Fitting a nanobody to the chaperone FliS

The surface this nanobody covers on FliS, a flagellar secretion chaperone from Bacillales, is mostly helical, with oily side chains lying beside polar and charged ones. Every structure and outcome here is computed, and none is measured.

Target sequence: MTTNPYQKYQQTSINTATPAELTMMLYNGCLKFISIAKQAMEQGEVAKRNENMQKAQNIIQEFMVTLNQEVEISSDLLRIYDYVLRTLVDANTRNDLTALKEAESMIMDLRNTWKEMMLAQKKPQMVSSEQS

Starting nanobody: QVQLQESGGGLVQPGGSLRLSCAASGSISGIKEMGWYRQAPGKQRELVAAITTGGSPNYADSVKGRFTISRDNAKNTVYLQMNSLKPEDTAVYYCTAFDFDEGERYWGQGTQVTVSS

Co-folded model of the target and the binder:
Amino acid sequence: MTTNPYQKYQQTSINTATPAELTMMLYNGCLKFISIAKQAMEQGEVAKRNENMQKAQNIIQEFMVTLNQEVEISSDLLRIYDYVLRTLVDANTRNDLTALKEAESMIMDLRNTWKEMMLAQKKPQMVSSEQS
Amino acid sequence: QVQLQESGGGLVQPGGSLRLSCAASGSISGIKEMGWYRQAPGKQRELVAAITTGGSPNYADSVKGRFTISRDNAKNTVYLQMNSLKPEDTAVYYCTAFDFDEGERYWGQGTQVTVSS
Repeated sequence: MTTNPYQKYQQTSINTATPAELTMMLYNGCLKFISIAKQAMEQGEVAKRNENMQKAQNIIQEFMVTLNQEVEISSDLLRIYDYVLRTLVDANTRNDLTALKEAESMIMDLRNTWKEMMLAQKKPQMVSSEQS
Repeated sequence: QVQLQESGGGLVQPGGSLRLSCAASGSISGIKEMGWYRQAPGKQRELVAAITTGGSPNYADSVKGRFTISRDNAKNTVYLQMNSLKPEDTAVYYCTAFDFDEGERYWGQGTQVTVSS
């Protein structure tokens, strides 16, 4: 199936994600990079920690730009993202695992809230993403 | 290793139009958003417009109604149609793309847009 360029190329739904799916991808990516950074912090792997913490920060910055333009979100949510961003920077600078876990927890709460909002509104979309 | 190639900048009179284009090449499978930032002399770089692979556009307030972003997924190219240009639109315009898999943002070299009589 993937060897047929006309069919694969014509299936735009596989290659194009909705804004809701993109938001979930950003949350999950951020948590993945934090998980890798936590392991690197515990193992003393400074370069790996820095790389993955920067990637997590890049995603938070993407939320803050996207939020300001794509989604009408309260100033409270922007404040939470700003706090998370500063917490990630401090955790990396100070090699502070506790601060990193705090940031991770806040991101998990945001992702779970977003997921619940999507389930309440678009259950068919959750079903179609199940196949992974 | 994503490369972004901009074109279409130049000098234009107030009220005029320009169309910018930016093609992405290289390892682009994770690129799910492309767009344009601009930087005027002495100012911070600011978002102008962005568009997802699904076609959802996003605009800064200062350009809504005047600028239109679009994309051609087959060519991995985004376009910025700039109408009713004003002197305050004068800036270097940078194509940008975000890789959702790698958590990385990429930038083009920039193209100058000058709005002047």

Numbering runs sequentially along each chain, not by an antibody scheme. Each mutant is built from and compared with the best design so far, called the template.

Q: In the binder's CDR2 loop, Gly54 grazes target Thr16 and Ala17, while Asn58 rests against target Gln69 and Glu70, hydrogen bonding to the latter's backbone. What follows from mutating glycine 54 to leucine and asparagine 58 to valine?

A: Probably much weaker engagement, with no reliable binding pose. Valine's side chain cannot make that hydrogen bond, though either mutation could be responsible.

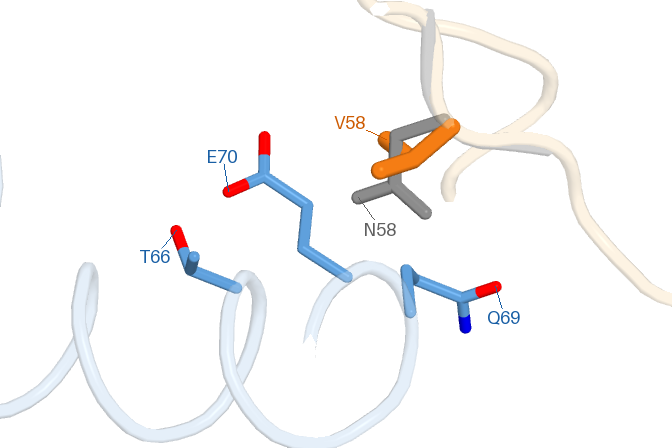
Asparagine 58 (gray) to valine (orange), overlaid on the template's pose, with target Thr66, Gln69 and Glu70 (blue). In every panel, a dashed line is a polar contact in that particular model; a bond that most other predictions lack is treated as absent in the text.

Q: Binder Glu33, in CDR1, sits near the like-charged target Glu62, and the backbone of Gly103, in CDR3, hydrogen bonds to target Asn58. Would you expect glutamate 33 to asparagine plus glycine 103 to valine to help?

A: No, it should greatly hinder engagement. No convincing complex emerges. Branched valine may crowd the target, but its effect is not isolated.

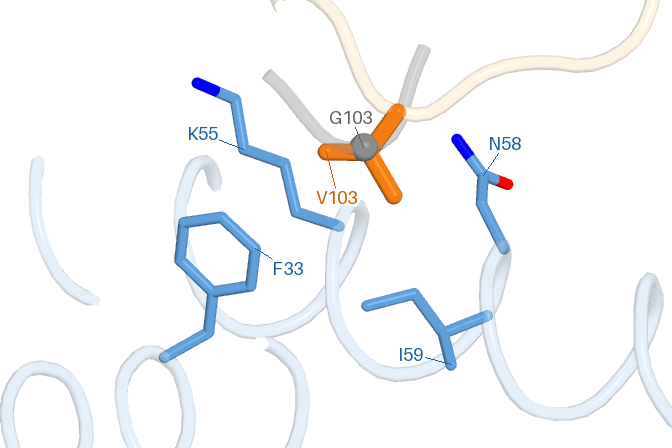
Glycine 103 to valine, with target Phe33, Lys55, Asn58 and Ile59.

Q: Binder Glu102, in CDR3, forms a salt bridge with target Lys55. What is the net effect of glutamate 102 to asparagine?

A: A predicted gain in binding, making this the template. Asn102 makes a backbone hydrogen bond to target Lys55, binder Asp101 gains one to target Lys32, and binder Glu104 nears the like-charged target Glu51. A neutral residue may let this acidic loop settle more comfortably.

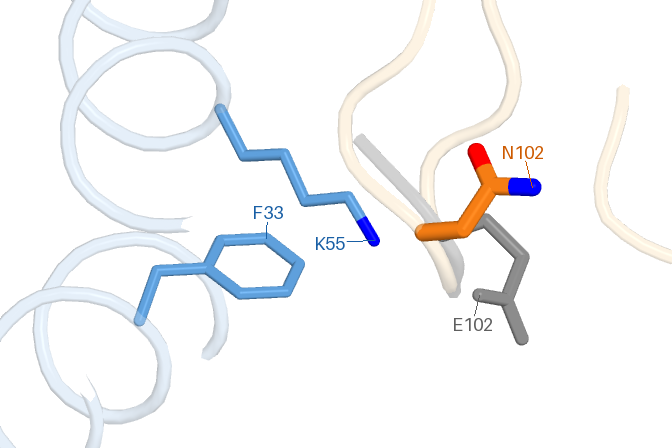
Glutamate 102 to asparagine, with target Phe33 and Lys55.

Q: Binder Phe98, in CDR3, lies against target Leu26, Asn58, Ile59 and Glu62, and binder Gly103 bonds to target Asn58. Would phenylalanine 98 to methionine plus glycine 103 to tryptophan change binding?

A: Yes, it is predicted to be far weaker, with no dependable pose. Losing the ring at 98, adding bulk at 103, or both could spoil the fit.

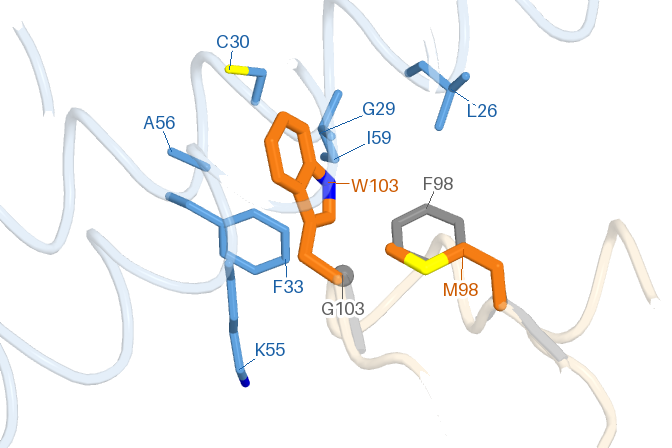
Glycine 103 to tryptophan and phenylalanine 98 to methionine, overlaid on the template's pose near target Leu26, Phe33, Lys55 and Ile59.

Q: Binder Asn58 now hydrogen bonds to the backbone of target Thr66 and Glu70, and touches Gln69. Is asparagine 58 to alanine better, worse or a tie?

A: Far worse in the prediction, and the binder cannot be placed with confidence. The amide's hydrogen bonds likely help anchor CDR2.

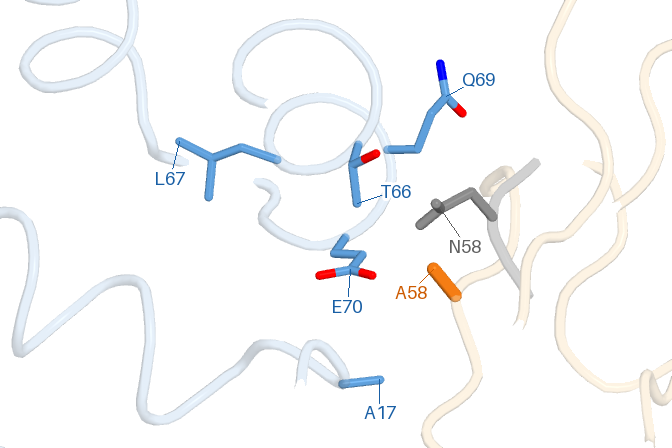
Asparagine 58 to alanine, with target Thr66, Gln69 and Glu70.

Q: Binder Tyr59, in CDR2, brushes target Gln69, while Phe100, in CDR3, covers target Leu22, Met25 and Leu26. Can you help me understand how tyrosine 59 to aspartate plus phenylalanine 100 to alanine affects recognition?

A: Predicted recognition suffers badly, leaving no clear pose. Uncovering that oily patch is a plausible cause, although the new aspartate may contribute.

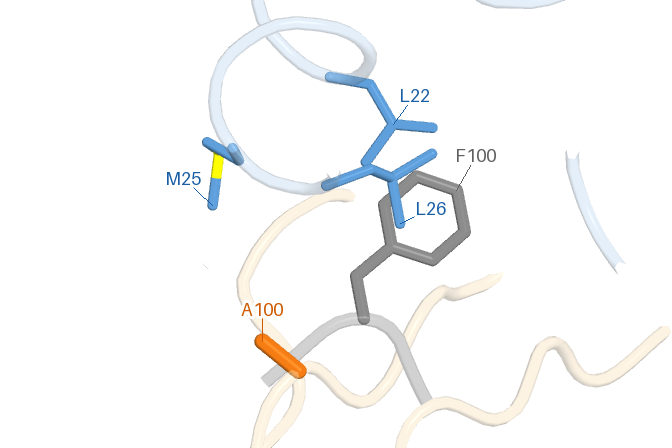
Phenylalanine 100 to alanine, with target Leu22, Met25 and Leu26.

Q: Given binder Asn58's bonds to the backbone of target Thr66 and Glu70, what do you predict for asparagine 58 to arginine?

A: Probably much weaker engagement, without a credible complex. Arginine can donate hydrogen bonds too, but may be too long to make these ones.

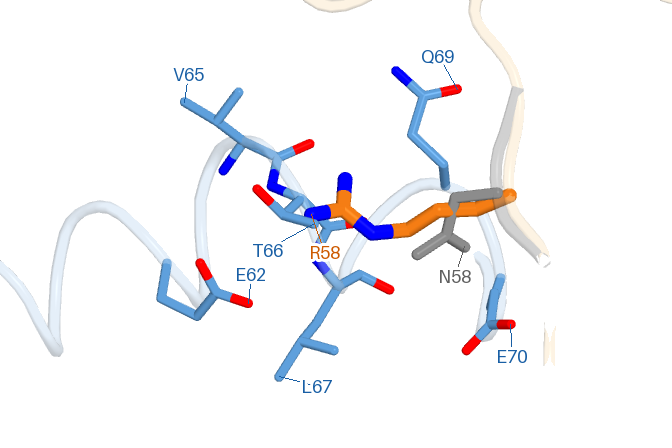
Asparagine 58 to arginine, overlaid on the template's pose near target Glu62, Thr66 and Glu70.

Q: Binder Gly103 bonds to target Asn58 through its backbone. Would you expect glycine 103 to alanine to help?

A: No, modelled engagement seems about the same, so the template stays. Alanine keeps the bond and touches target Phe33, Lys55 and Ile59, while binder Arg105 gains a hydrogen bond to target Thr66. Losses may offset this: binder Asp101 gives up its bond to target Lys32, and binder Glu104 leaves target Lys55 and Glu51.

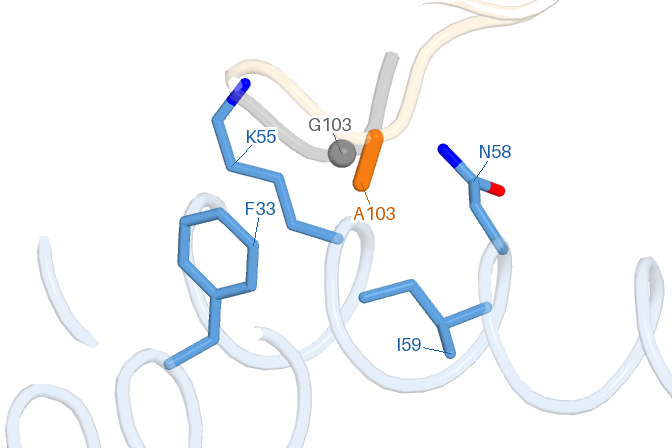
Glycine 103 to alanine, with target Phe33, Lys55, Asn58 and Ile59.

Q: Binder Phe98 and Phe100 together cover target Leu22, Met25, Leu26, Asn58, Ile59 and Glu62. What is the net effect of phenylalanine 98 to isoleucine plus phenylalanine 100 to aspartate?

A: A large predicted loss in binding, with no trustworthy pose. A charge would suit the oily patch poorly, but both rings go at once, so neither mutation alone can be blamed.

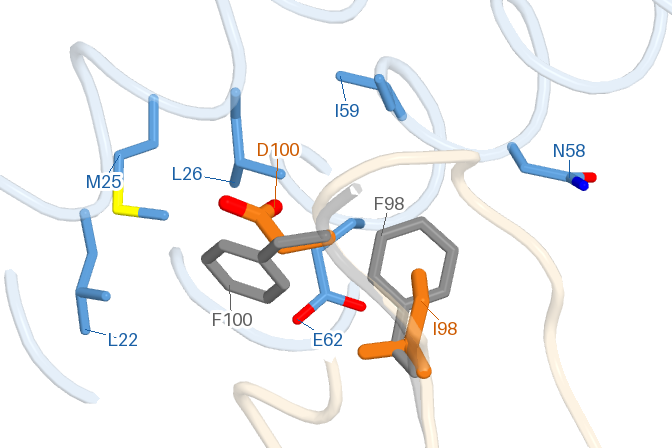
Phenylalanine 98 to isoleucine and phenylalanine 100 to aspartate, overlaid on the template's pose near target Leu22, Leu26 and Ile59.

Q: Binder Ser56, in CDR2, skims target Glu70, and binder Gly103 bonds to target Asn58. Would serine 56 to glycine plus glycine 103 to alanine change binding?

A: Yes, it is predicted to be stronger, and both mutations join the template. Ala103 again keeps the bond and nestles against target Phe33, Lys55 and Ile59, while Gly56 makes no lasting contact. Binder Asn58 slips off target Gln69 and Glu70, and binder Phe100 off target Met25. Since alanine alone ties, Gly56 seems to matter, by itself or in combination, but the contacts do not explain how.

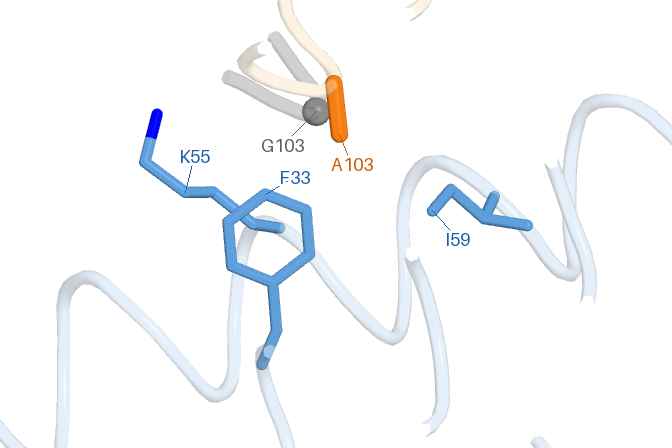
Glycine 103 to alanine, with target Phe33, Lys55 and Ile59.

Q: Binder Ala103 now sits against target Phe33, Lys55 and Ile59. Is alanine 103 to aspartate better, worse or a tie?

A: Far worse, as computed, with no settled pose. Despite the nearby lysine, this niche is probably too tight and oily for a carboxylate.

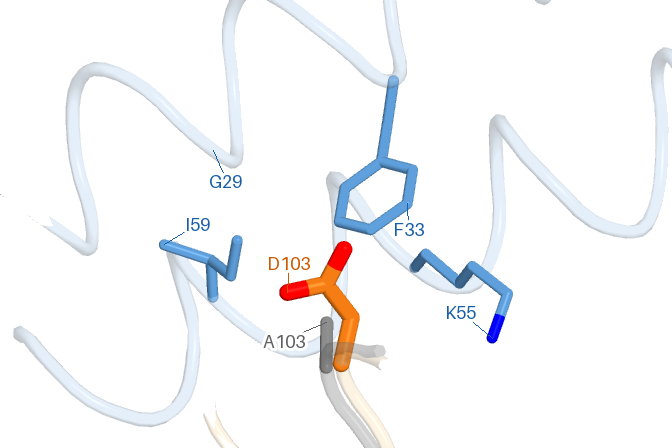
Alanine 103 to aspartate, overlaid on the template's pose near target Gly29, Phe33, Lys55 and Ile59.

Q: In this template, binder Phe98 leans on target Asn58 and Glu62. I wonder, how does phenylalanine 98 to leucine affect recognition?

A: Recognition is expected to suffer severely, and no reliable complex forms. Leucine is also hydrophobic, so the ring's size and flat shape probably count.

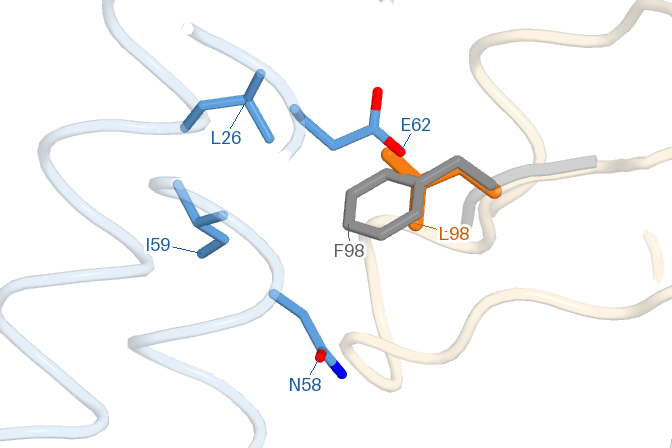
Phenylalanine 98 to leucine, overlaid on the template's pose near target Leu26, Asn58, Ile59 and Glu62.

Q: Binder Glu104, in CDR3, now forms a salt bridge with target Lys55. What do you predict for glutamate 104 to lysine?

A: Probably weaker engagement. Lys104 finds no stable partner, and the binder adopts a different pose. Reversing the charge likely turns attraction into repulsion.

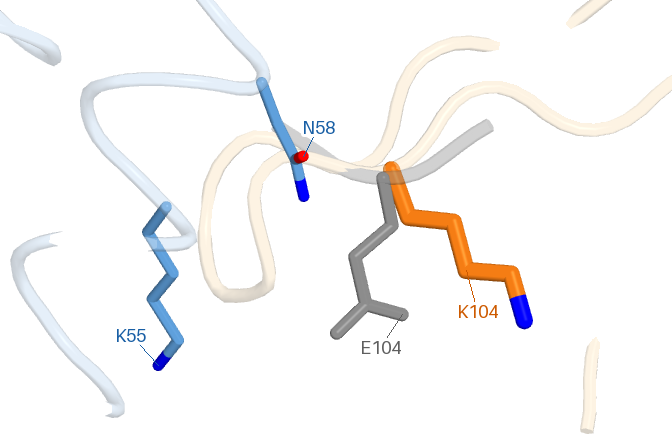
Glutamate 104 to lysine, with target Lys55 and Asn58.

Q: Binder Asn58 bonds to the backbone of target Thr66, and Asp101, in CDR3, grazes target Lys32 and Phe33. Should asparagine 58 to glutamine plus aspartate 101 to asparagine help?

A: No, it is expected to hinder engagement greatly. Gln58 only brushes target Thr66 and Gln69, and Asn101 only target Phe33. Binder Phe98 loses target Asn58, and binder Glu33 parts from target Glu62. Glutamine's extra carbon may misplace the amide, though Asn101 could share the blame.

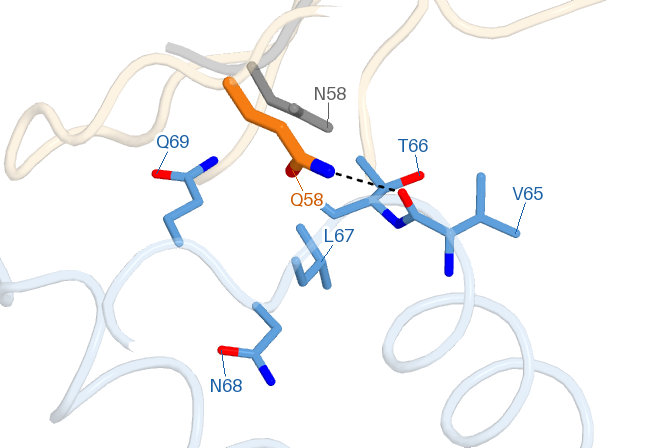
Asparagine 58 to glutamine, with target Val65 through Gln69.

Q: Binder Glu33 touches target Thr66 near Glu62, and binder Asn102 has a backbone hydrogen bond to target Lys55. What is the net effect of glutamate 33 to isoleucine plus asparagine 102 to glutamate?

A: A predicted loss in binding. Ile33 contacts target Glu62, Thr66 and Leu67, Glu102 keeps the bond and adds a salt bridge to target Lys55, and binder Asn58 regains target Gln69. These contacts do not explain the loss, although it fits the earlier preference for asparagine at 102.

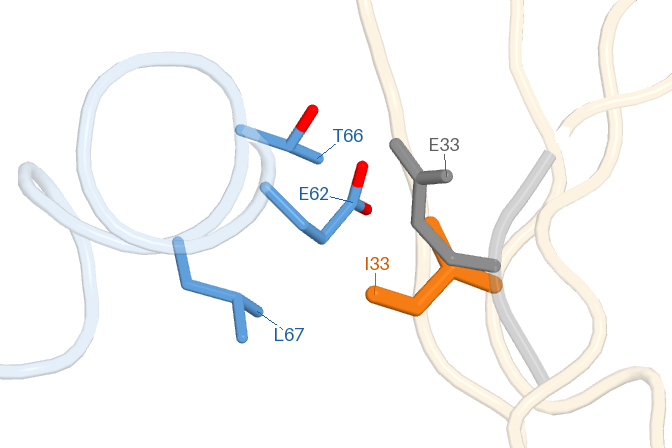
Glutamate 33 to isoleucine, with target Glu62, Thr66 and Leu67.

Q: Binder Asn58 holds the backbone of target Thr66, and binder Phe98 meets target Asn58 and Glu62. Would asparagine 58 to glycine plus phenylalanine 98 to histidine change binding?

A: Yes, modelled binding is far weaker, and the pose shifts. Gly58 skims target Ala17 through Pro19, and His98 keeps only target Glu62. Binder Glu33, Leu47 and Ala50 land on target Leu22, Ala17 and Pro19 respectively, while binder Lys32 and Asn102 lose target Leu22 and Lys55. Changing two likely anchors may let the binder slide.

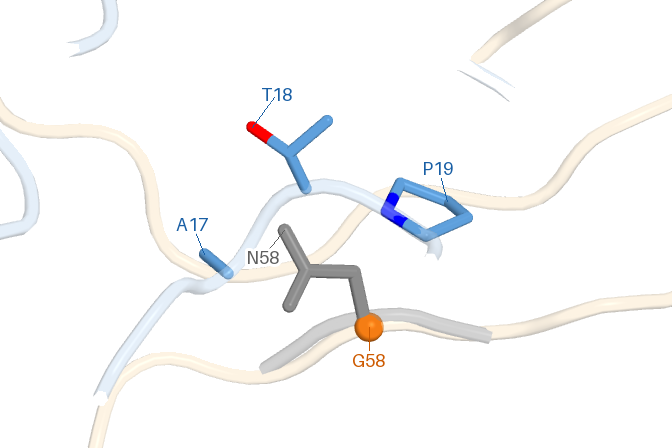
Asparagine 58 to glycine, with the template overlaid on the new pose near target Ala17, Thr18 and Pro19.

Q: With binder Phe98 resting on target Asn58 and Glu62, is phenylalanine 98 to histidine alone better, worse or a tie?

A: Far worse by prediction, with no well-defined pose. Histidine's ring is flat but presumably too small or too polar.

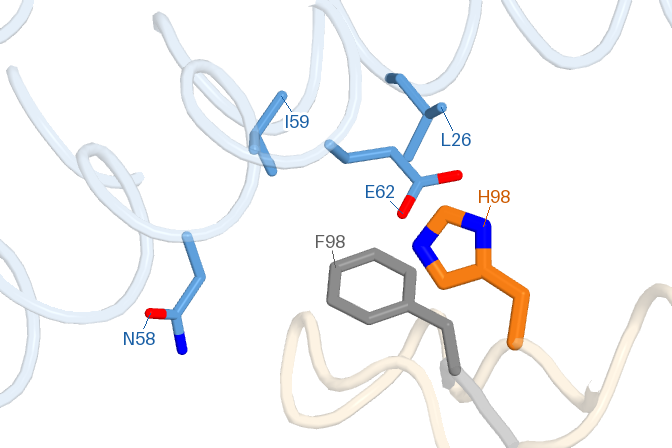
Phenylalanine 98 to histidine, with target Leu26, Asn58, Ile59 and Glu62.

The best design carries serine 56 to glycine, glutamate 102 to asparagine and glycine 103 to alanine. It is predicted to bind far better than the start, with moderate confidence in its interface.

Final sequence: QVQLQESGGGLVQPGGSLRLSCAASGSISGIKEMGWYRQAPGKQRELVAAITTGGGPNYADSVKGRFTISRDNAKNTVYLQMNSLKPEDTAVYYCTAFDFDNAERYWGQGTQVTVSS

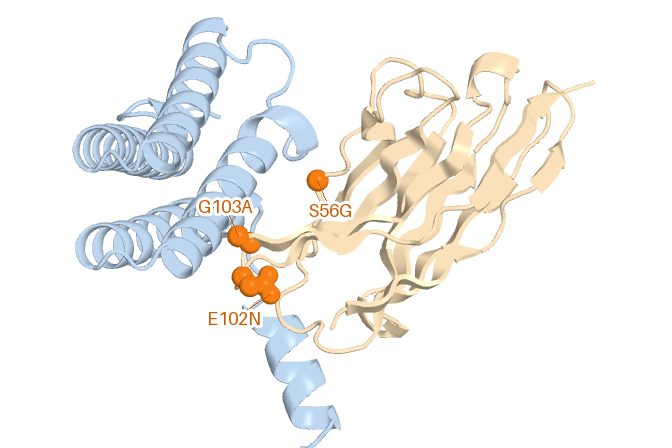
The final complex, with FliS pale blue, the binder pale orange and the mutated side chains as orange spheres.

What does FliS want from a binder? The predictions favor phenylalanine at binder position 98, against target Asn58 and Glu62, and asparagine at binder position 58, bonding to the backbone of target Thr66. They also support keeping binder Phe100 over target Leu22 and Leu26, though it is never mutated alone.

Further along CDR3, they favor neutral asparagine at 102 and a small alanine at 103, the latter together with glycine at 56 in CDR2. Binder Glu104 supplies a negative charge for target Lys55, and binder Arg105, untested here, pairs with target Glu62. The predictions argue against aspartate at 103, lysine at 104, substitutes at 58 or 98 and, less certainly, bulk at 103.